A nanobody against the toxin CcdB from Devosia

Let us begin with the surface that the binder covered in the models. It lay on the toxin CcdB from Devosia, where several stretches of beta strand and their neighbouring loops, far apart in sequence, came together in one patch. The binder was a nanobody, a single antibody domain with the binding loops CDR1, CDR2 and CDR3.

The target sequence was: MARYDVRSSADGYLYVEVQADILDQLNTRVVIPLMSLDVAPVPAGRLNPIIRVADVPLSLVTQYLAAVRASTLGPVVGSVAHEQDRISLALDMLLKGY

The starting nanobody was: QVQLQESGGGLVQAGGSLRLSCATSTHLSDSTVMAWFRQAPGKEREFVAVLIPILDTIDYANSVKNRFTISRDNAKNTVYLQMNSLKPEDTAVYYCAAGRRLDGYREEERYDNWGQGTQVTVSS

This is the structural model for those sequences.
Amino acid sequence: MARYDVRSSADGYLYVEVQADILDQLNTRVVIPLMSLDVAPVPAGRLNPIIRVADVPLSLVTQYLAAVRASTLGPVVGSVAHEQDRISLALDMLLKGY
Amino acid sequence: QVQLQESGGGLVQAGGSLRLSCATSTHLSDSTVMAWFRQAPGKEREFVAVLIPILDTIDYANSVKNRFTISRDNAKNTVYLQMNSLKPEDTAVYYCAAGRRLDGYREEERYDNWGQGTQVTVSS
Repeated sequence: MARYDVRSSADGYLYVEVQADILDQLNTRVVIPLMSLDVAPVPAGRLNPIIRVADVPLSLVTQYLAAVRASTLGPVVGSVAHEQDRISLALDMLLKGY
Repeated sequence: QVQLQESGGGLVQAGGSLRLSCATSTHLSDSTVMAWFRQAPGKEREFVAVLIPILDTIDYANSVKNRFTISRDNAKNTVYLQMNSLKPEDTAVYYCAAGRRLDGYREEERYDNWGQGTQVTVSS
């Protein structure tokens, strides 16, 4: 389990793990959904960067951030670590407003 | 652990058509990457087509674009490759593959499960 791993889910969404790796002993994980543009809320600037997975544009819906039990996450299907700066700015927007 | 079995190969004249089937032993989730690869005599295995349901993605190698169509039938646990306008260059063993990773789907190393292959021979 690693920060920026992309997990699949039976609900048909992809989730990005945003929890720091040093906290991987916790039984919970903090995740943000990646949603297709036809179902996501209208992207709001730095809050909702468009992140490409296998060349498909998806919205990081940062305001849907959630804590889930680690045992409920589906398998790792990819990573968005290469977008870490944009994801960090989105989290800053959510949590700090700047 | 998922088993894949290809069928539908054979001998066909250039310009003809074939449909390959890949039967799977279990229902595949929408996050499963399903692909076709082929290997001609004396050549390395090469990417042909991919279907990724969770991303609503279908992609093809340039050499087969507009002639081949990948599809699936969830009720039958089967993935198809419709091959039209076949050329002698399409002669190869065709393999069905399944993988978990969404990135790098053109690379054979990303696939965890492979079928045994079915021979397609296109005569001139």

Residues are numbered sequentially along each chain, without an antibody numbering scheme. Every structure here, and every gain, loss or lack of change, came from computation rather than measurement. Each variant was built on the best design so far, the incumbent, and compared with it. The starting nanobody had no reliably modelled position on the toxin, so we set out with no contacts to read.

The first variant carried I54H in CDR2, and it was predicted to destabilize the complex. A branched hydrocarbon side chain had given way to a more polar ring. Losing nonpolar surface may have mattered, but neither version could be placed on the target with confidence, so that remained a guess.

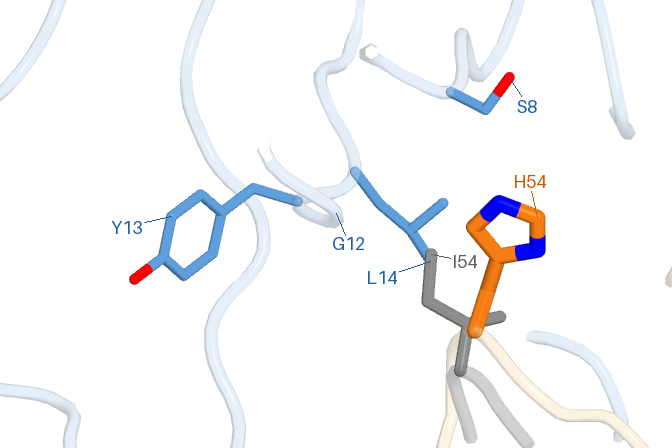
The nanobody's I54H is shown with target S8, G12, Y13 and L14, with the old side chain in gray, the new one in orange and the target's residues in blue. Here and below, any dashes link polar atoms that lie close in one sampled model; the discussion ignores those that don't recur across predictions.

L55I in CDR2 came together with L102I in CDR3, and the prediction was a less stable complex. Isoleucine is as large as leucine but branches closer to the backbone, which suggested that shape mattered at one position or both. There were no dependable contacts to tell us which.

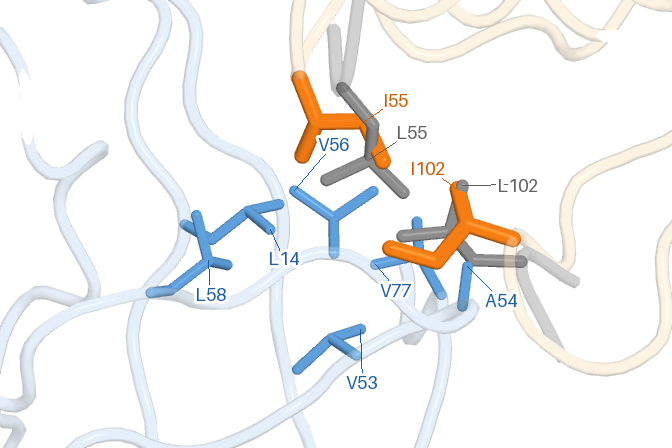
The nanobody's L55I and L102I are shown with target L14, V53, A54, V56, L58 and V77.

With S31F in CDR1, predicted stability stayed about the same. Exchanging a small hydroxyl for a large aromatic ring left the binding position as uncertain as before, and the starting design remained the incumbent.

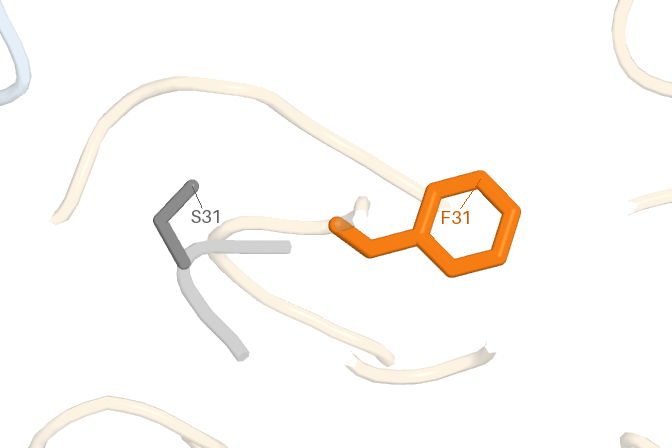
S31F is shown with the old binder laid onto the new pose and no target residue close enough to be drawn.

In CDR3, D103H was predicted to destabilize the complex. It removed a negative charge and added a ring, but without a trustworthy arrangement of the two proteins, the loss could not be traced to a contact.

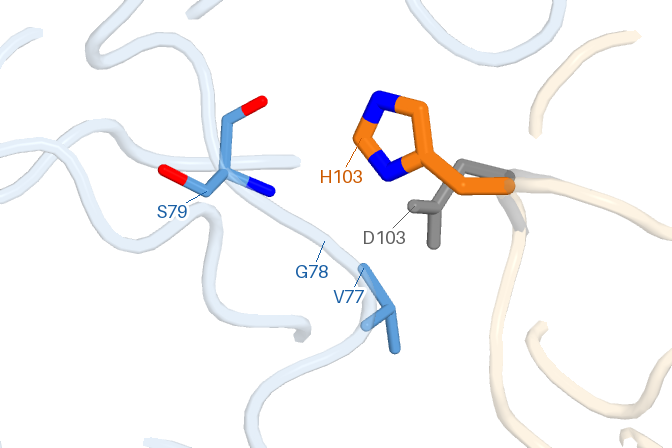
The nanobody's D103H is shown with target V77, G78 and S79.

R101N, in the same loop, lowered the computed stability. Here a long, positively charged side chain became a short, neutral amide. Neither had an identifiable partner on the toxin, so the cause stayed open.

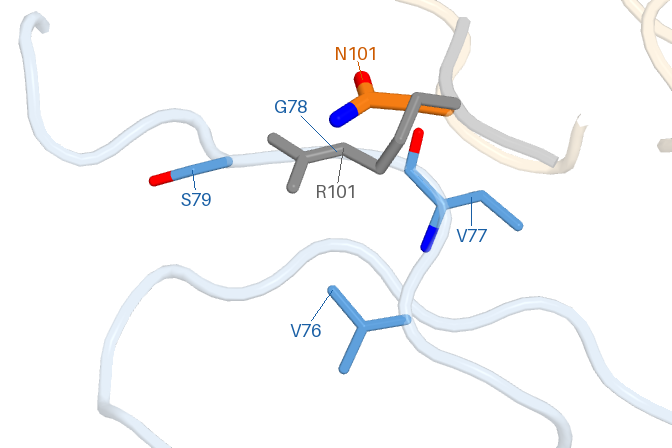
The nanobody's R101N appears with target V76, V77, G78 and S79.

Pairing R101K with L102W was predicted to destabilize the complex. Lysine preserved the positive charge, while tryptophan added considerable bulk next door. The nanobody's placement remained unresolved, and either substitution could have been responsible.

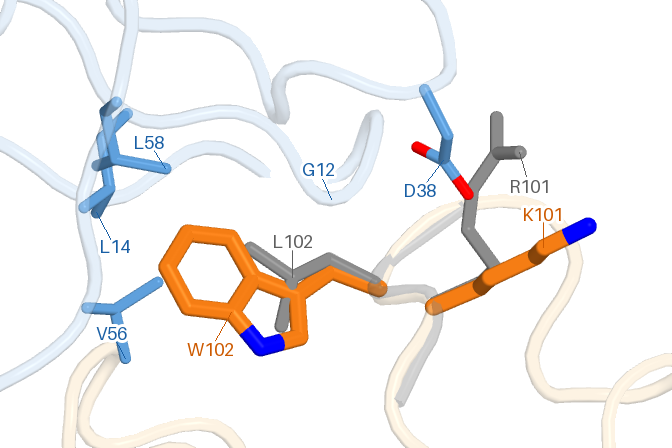
R101K and L102W are shown with target G12, L14, D38, V56 and L58, with the old binder laid onto the new pose.

Back in CDR2, L55Q gave a complex that was modelled as less stable. Glutamine put a polar amide where leucine had offered only hydrocarbon. Such a group is costly to bury without hydrogen bond partners, although the models were too uncertain to say whether that happened here.

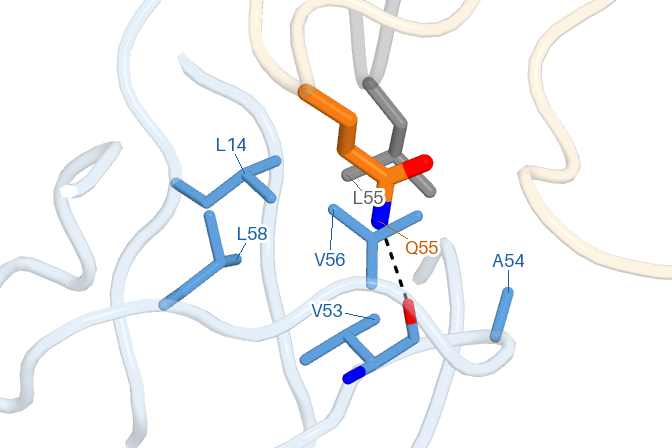
The nanobody's L55Q is shown with target L14, V53, A54, V56 and L58.

L102F, made on its own, was predicted to be destabilizing. Phenylalanine kept this CDR3 position nonpolar but made it larger and flatter. No firm contacts explained the result, though it hinted that hydrophobicity alone was not enough there.

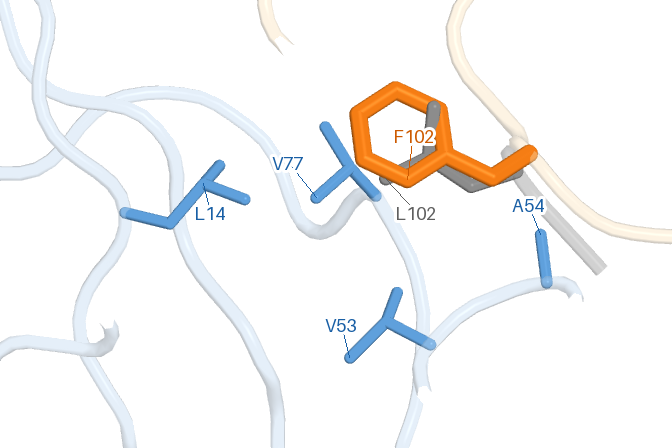
The nanobody's L102F appears with target L14, V53, A54 and V77.

Next came D103Y, and predicted stability fell. Like histidine before it, tyrosine replaced a small acid with a ring, and again no convincing binding position emerged to explain the loss. The incumbent was still the starting nanobody.

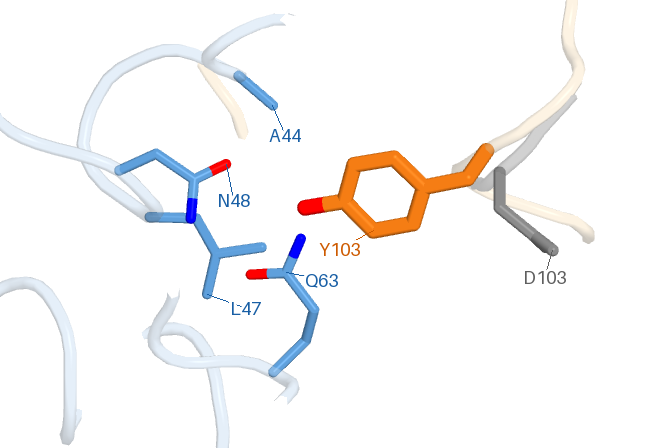
D103Y is shown with target A44, L47, N48 and Q63, with the old binder laid onto the new pose.

R100L in CDR3 was predicted to stabilize the complex greatly. For the first time the nanobody took up a well-defined position, with its new L100 resting against target P75. Proline's ring offers an uncharged surface, and a plausible reading was that the long, charged arginine had been hard to accommodate beside it. This variant became the incumbent, and R100L was carried forward.

Now we could read other parts of the interface too. The nanobody's L102 nestled among target L14, V53 and V77, and its backbone formed a hydrogen bond with the backbone of that same V77. From CDR2, L55 lay against target V56.

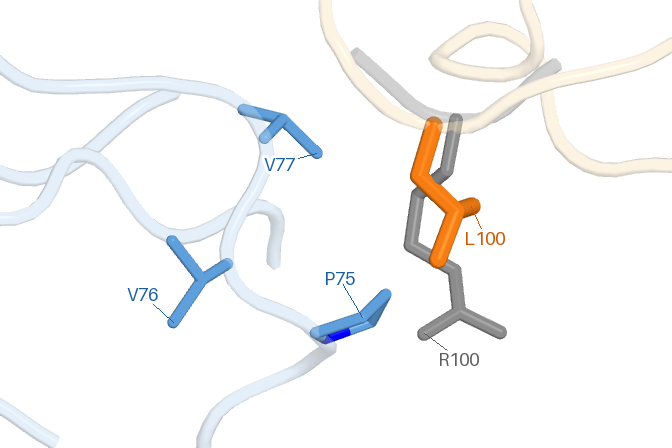
The nanobody's R100L is shown with target P75, V76 and V77.

On this new background, D103F was predicted to destabilize the complex severely. The aspartate had only grazed target A54, yet with phenylalanine the defined binding position disappeared. So faint a contact did not explain so large a loss. Perhaps aspartate helped to shape CDR3, or perhaps there was no room for a ring; either would fit the earlier histidine and tyrosine results.

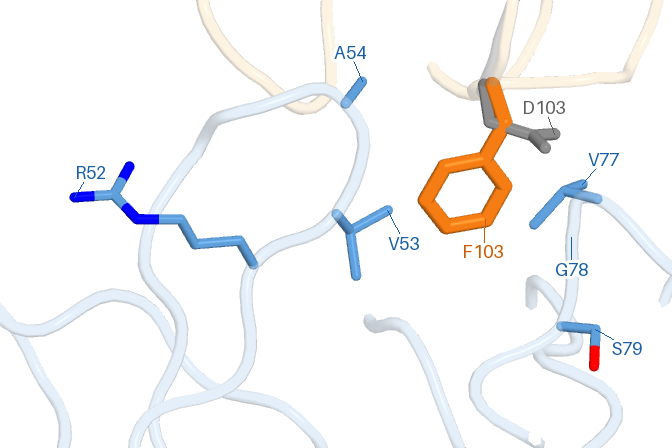
D103F is shown with target R52, V53, A54, V77, G78 and S79, with the variant laid onto the earlier design's pose.

The combination of L102I and D103T brought a large drop in predicted stability. In the incumbent, the leucine had engaged target L14, V53 and V77 while the aspartate brushed target A54; the variant could no longer be placed reliably. Both new side chains branch right beside the backbone, which might have disturbed the stretch that hydrogen bonded to target V77. Their separate shares of the loss were unknown.

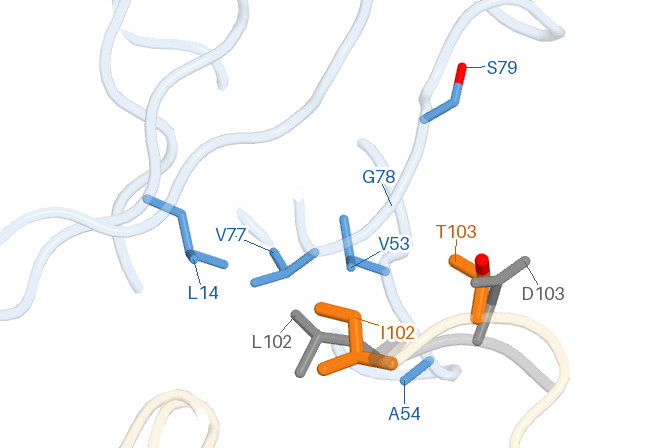
The nanobody's L102I and D103T appear with target L14, V53, A54, V77, G78 and S79.

S31K in CDR1 and L55F in CDR2 were together predicted to destabilize the complex strongly. The serine had made only glancing contact with target S8 and V77, and the leucine had leaned on target V56. Afterwards there was no dependable arrangement to inspect. The larger ring may have crowded the leucine's site, but the added charge in CDR1 could also have contributed.

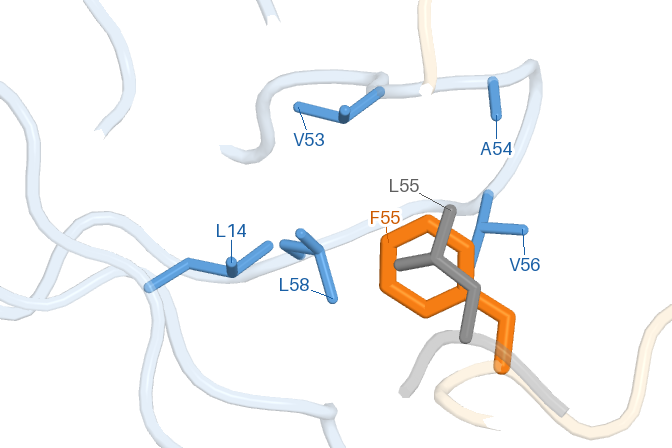
The nanobody's L55F is shown with target L14, V53, A54, V56 and L58.

L102V reduced the computed stability of the complex. Valine kept both the backbone hydrogen bond and the packing with target V77, but it lost target L14 and V53 and met target A54 instead. Elsewhere, nanobody S31 gained a hydrogen bond to target S8 and nanobody T57 settled against target V56, without making up the difference. Valine is a carbon shorter than leucine, so the likely lesson was that reach into this nonpolar cluster mattered. The incumbent kept its leucine.

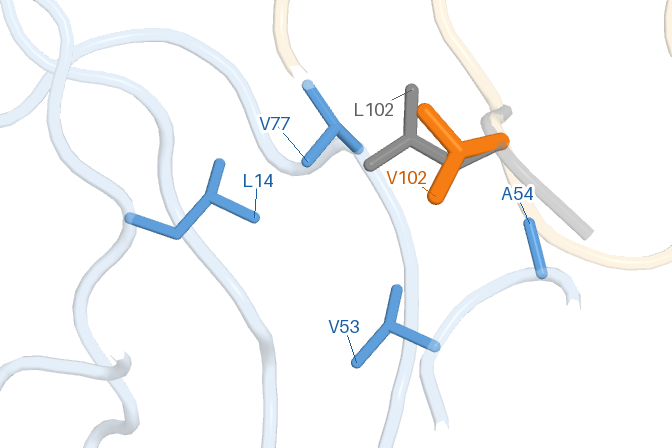
The nanobody's L102V is shown with target L14, V53, A54 and V77.

D56R reversed a charge in CDR2 and was predicted to stabilize the complex. The aspartate had had no lasting contact with the toxin, whereas arginine formed a salt bridge with target D38. A long, positive side chain suits an acidic neighbour, and that pairing probably accounted for the gain. The new incumbent carried both R100L and D56R.

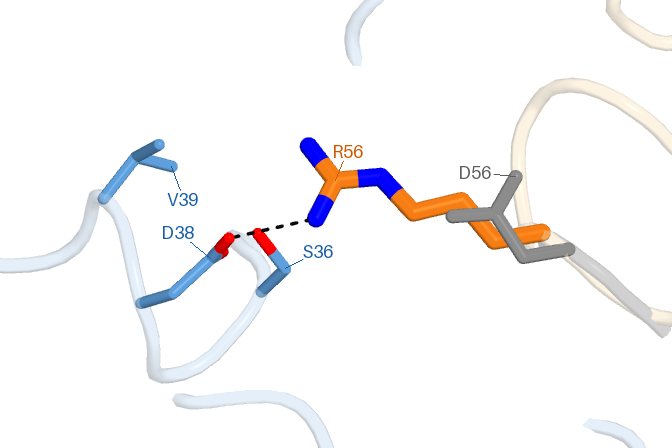
The nanobody's D56R appears with target S36, D38 and V39.

S31F was then combined with T57K in CDR2, and predicted stability rose. Threonine had scarcely reached target V56, but lysine lay against it and also donated a hydrogen bond to the backbone of target A54. Lysine can do both jobs because it carries an amino group at the end of a hydrocarbon stem. In CDR1, phenylalanine gave up serine's light contacts with target S8 and V77 and found no steady partner. Meanwhile, nanobody T32 gained packing against target V77, and nanobody L55 extended its contacts to target V53 and L58.

These contacts made lysine the more obvious explanation, but it was never tried alone, and the neutral result for S31F had come from a different background. The credit therefore belonged to the pair, and both substitutions passed into the incumbent.

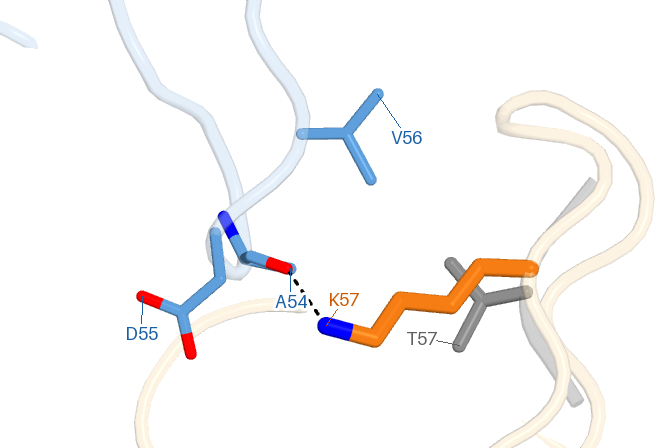
The nanobody's T57K is shown with target A54, D55 and V56.

For I54Y in CDR2, the prediction was a destabilized complex. Isoleucine had sat against target G12, Y13 and L14. Tyrosine retained these, reached target S8 and made a hydrogen bond to the backbone of target S9, but nanobody L102 lost its contact with target L14. The bulky ring may have won its local contacts at the expense of the fit nearby, and the substitution was not kept.

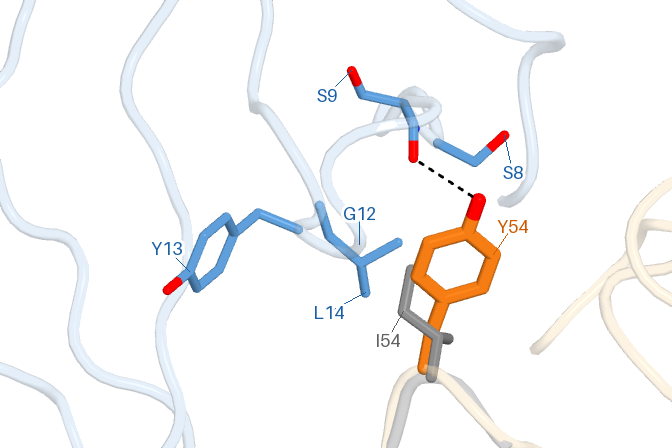
The nanobody's I54Y appears with target S8, S9, G12, Y13 and L14.

L100N in CDR3 left predicted stability essentially unchanged, and the incumbent stood. Asparagine rested on target P75 as leucine had, suggesting that the earlier gain here owed more to replacing arginine with something smaller and neutral than to hydrophobicity. Notice that nanobody L102 again lost touch with target L14, this time at no evident cost. That contact alone was thus unlikely to explain the result for I54Y.

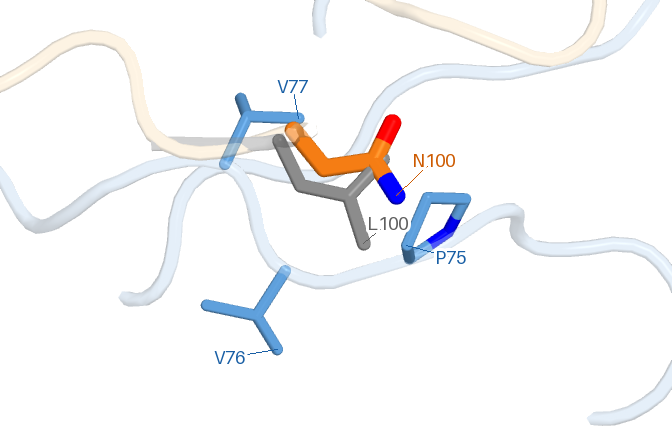
The nanobody's L100N is shown with target P75, V76 and V77.

The best design overall carried S31F, D56R, T57K and R100L. It was predicted to form a far more stable complex than the starting nanobody, with a confidently modelled interface.

Its sequence was: QVQLQESGGGLVQAGGSLRLSCATSTHLSDFTVMAWFRQAPGKEREFVAVLIPILRKIDYANSVKNRFTISRDNAKNTVYLQMNSLKPEDTAVYYCAAGLRLDGYREEERYDNWGQGTQVTVSS

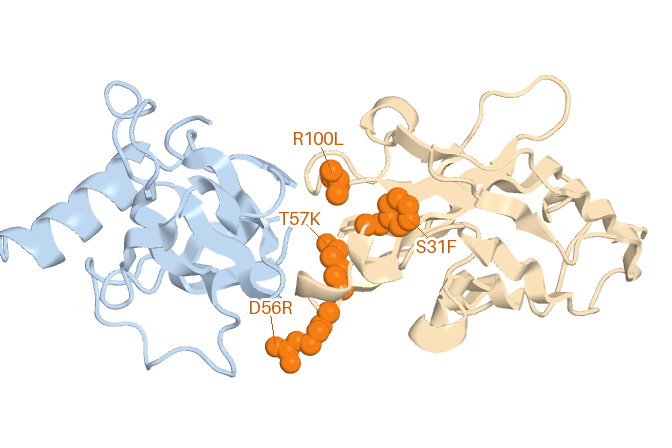
The whole final complex is shown with the target in pale blue, the binder in pale orange and the side chains that differ from the start as orange spheres.

So what did this target want from a binder? At the heart of the interface, the predictions favored aliphatic side chains of the appropriate size and shape. Nanobody L102 fitted against target L14, V53 and V77, with a backbone hydrogen bond to the last of these. Nanobody L55 covered target V53, V56 and L58, and nanobody I54 covered target G12, Y13 and L14. The nanobody's T32 and Y105 added packing on target V77 and A54 respectively, though neither was varied.

Around that centre, the predictions favored a neutral, medium-sized residue at nanobody position 100, with leucine and asparagine serving about equally against target P75. They also favored long, positive side chains in CDR2. In the final model, nanobody R56 paired with target D38 and hydrogen bonded to target S36, while nanobody K57, which arrived together with F31, engaged target V56 and the backbone of target A54.

As for what to avoid on the nanobody, the predictions argued against arginine at 100 and against rings, polar groups or altered branching in place of the central aliphatic residues, wherever these were tried, although some came only in pairs. They also favored leaving R101 and D103 alone. Every variant that replaced that aspartate lost predicted stability, even though it made hardly any contact with the toxin.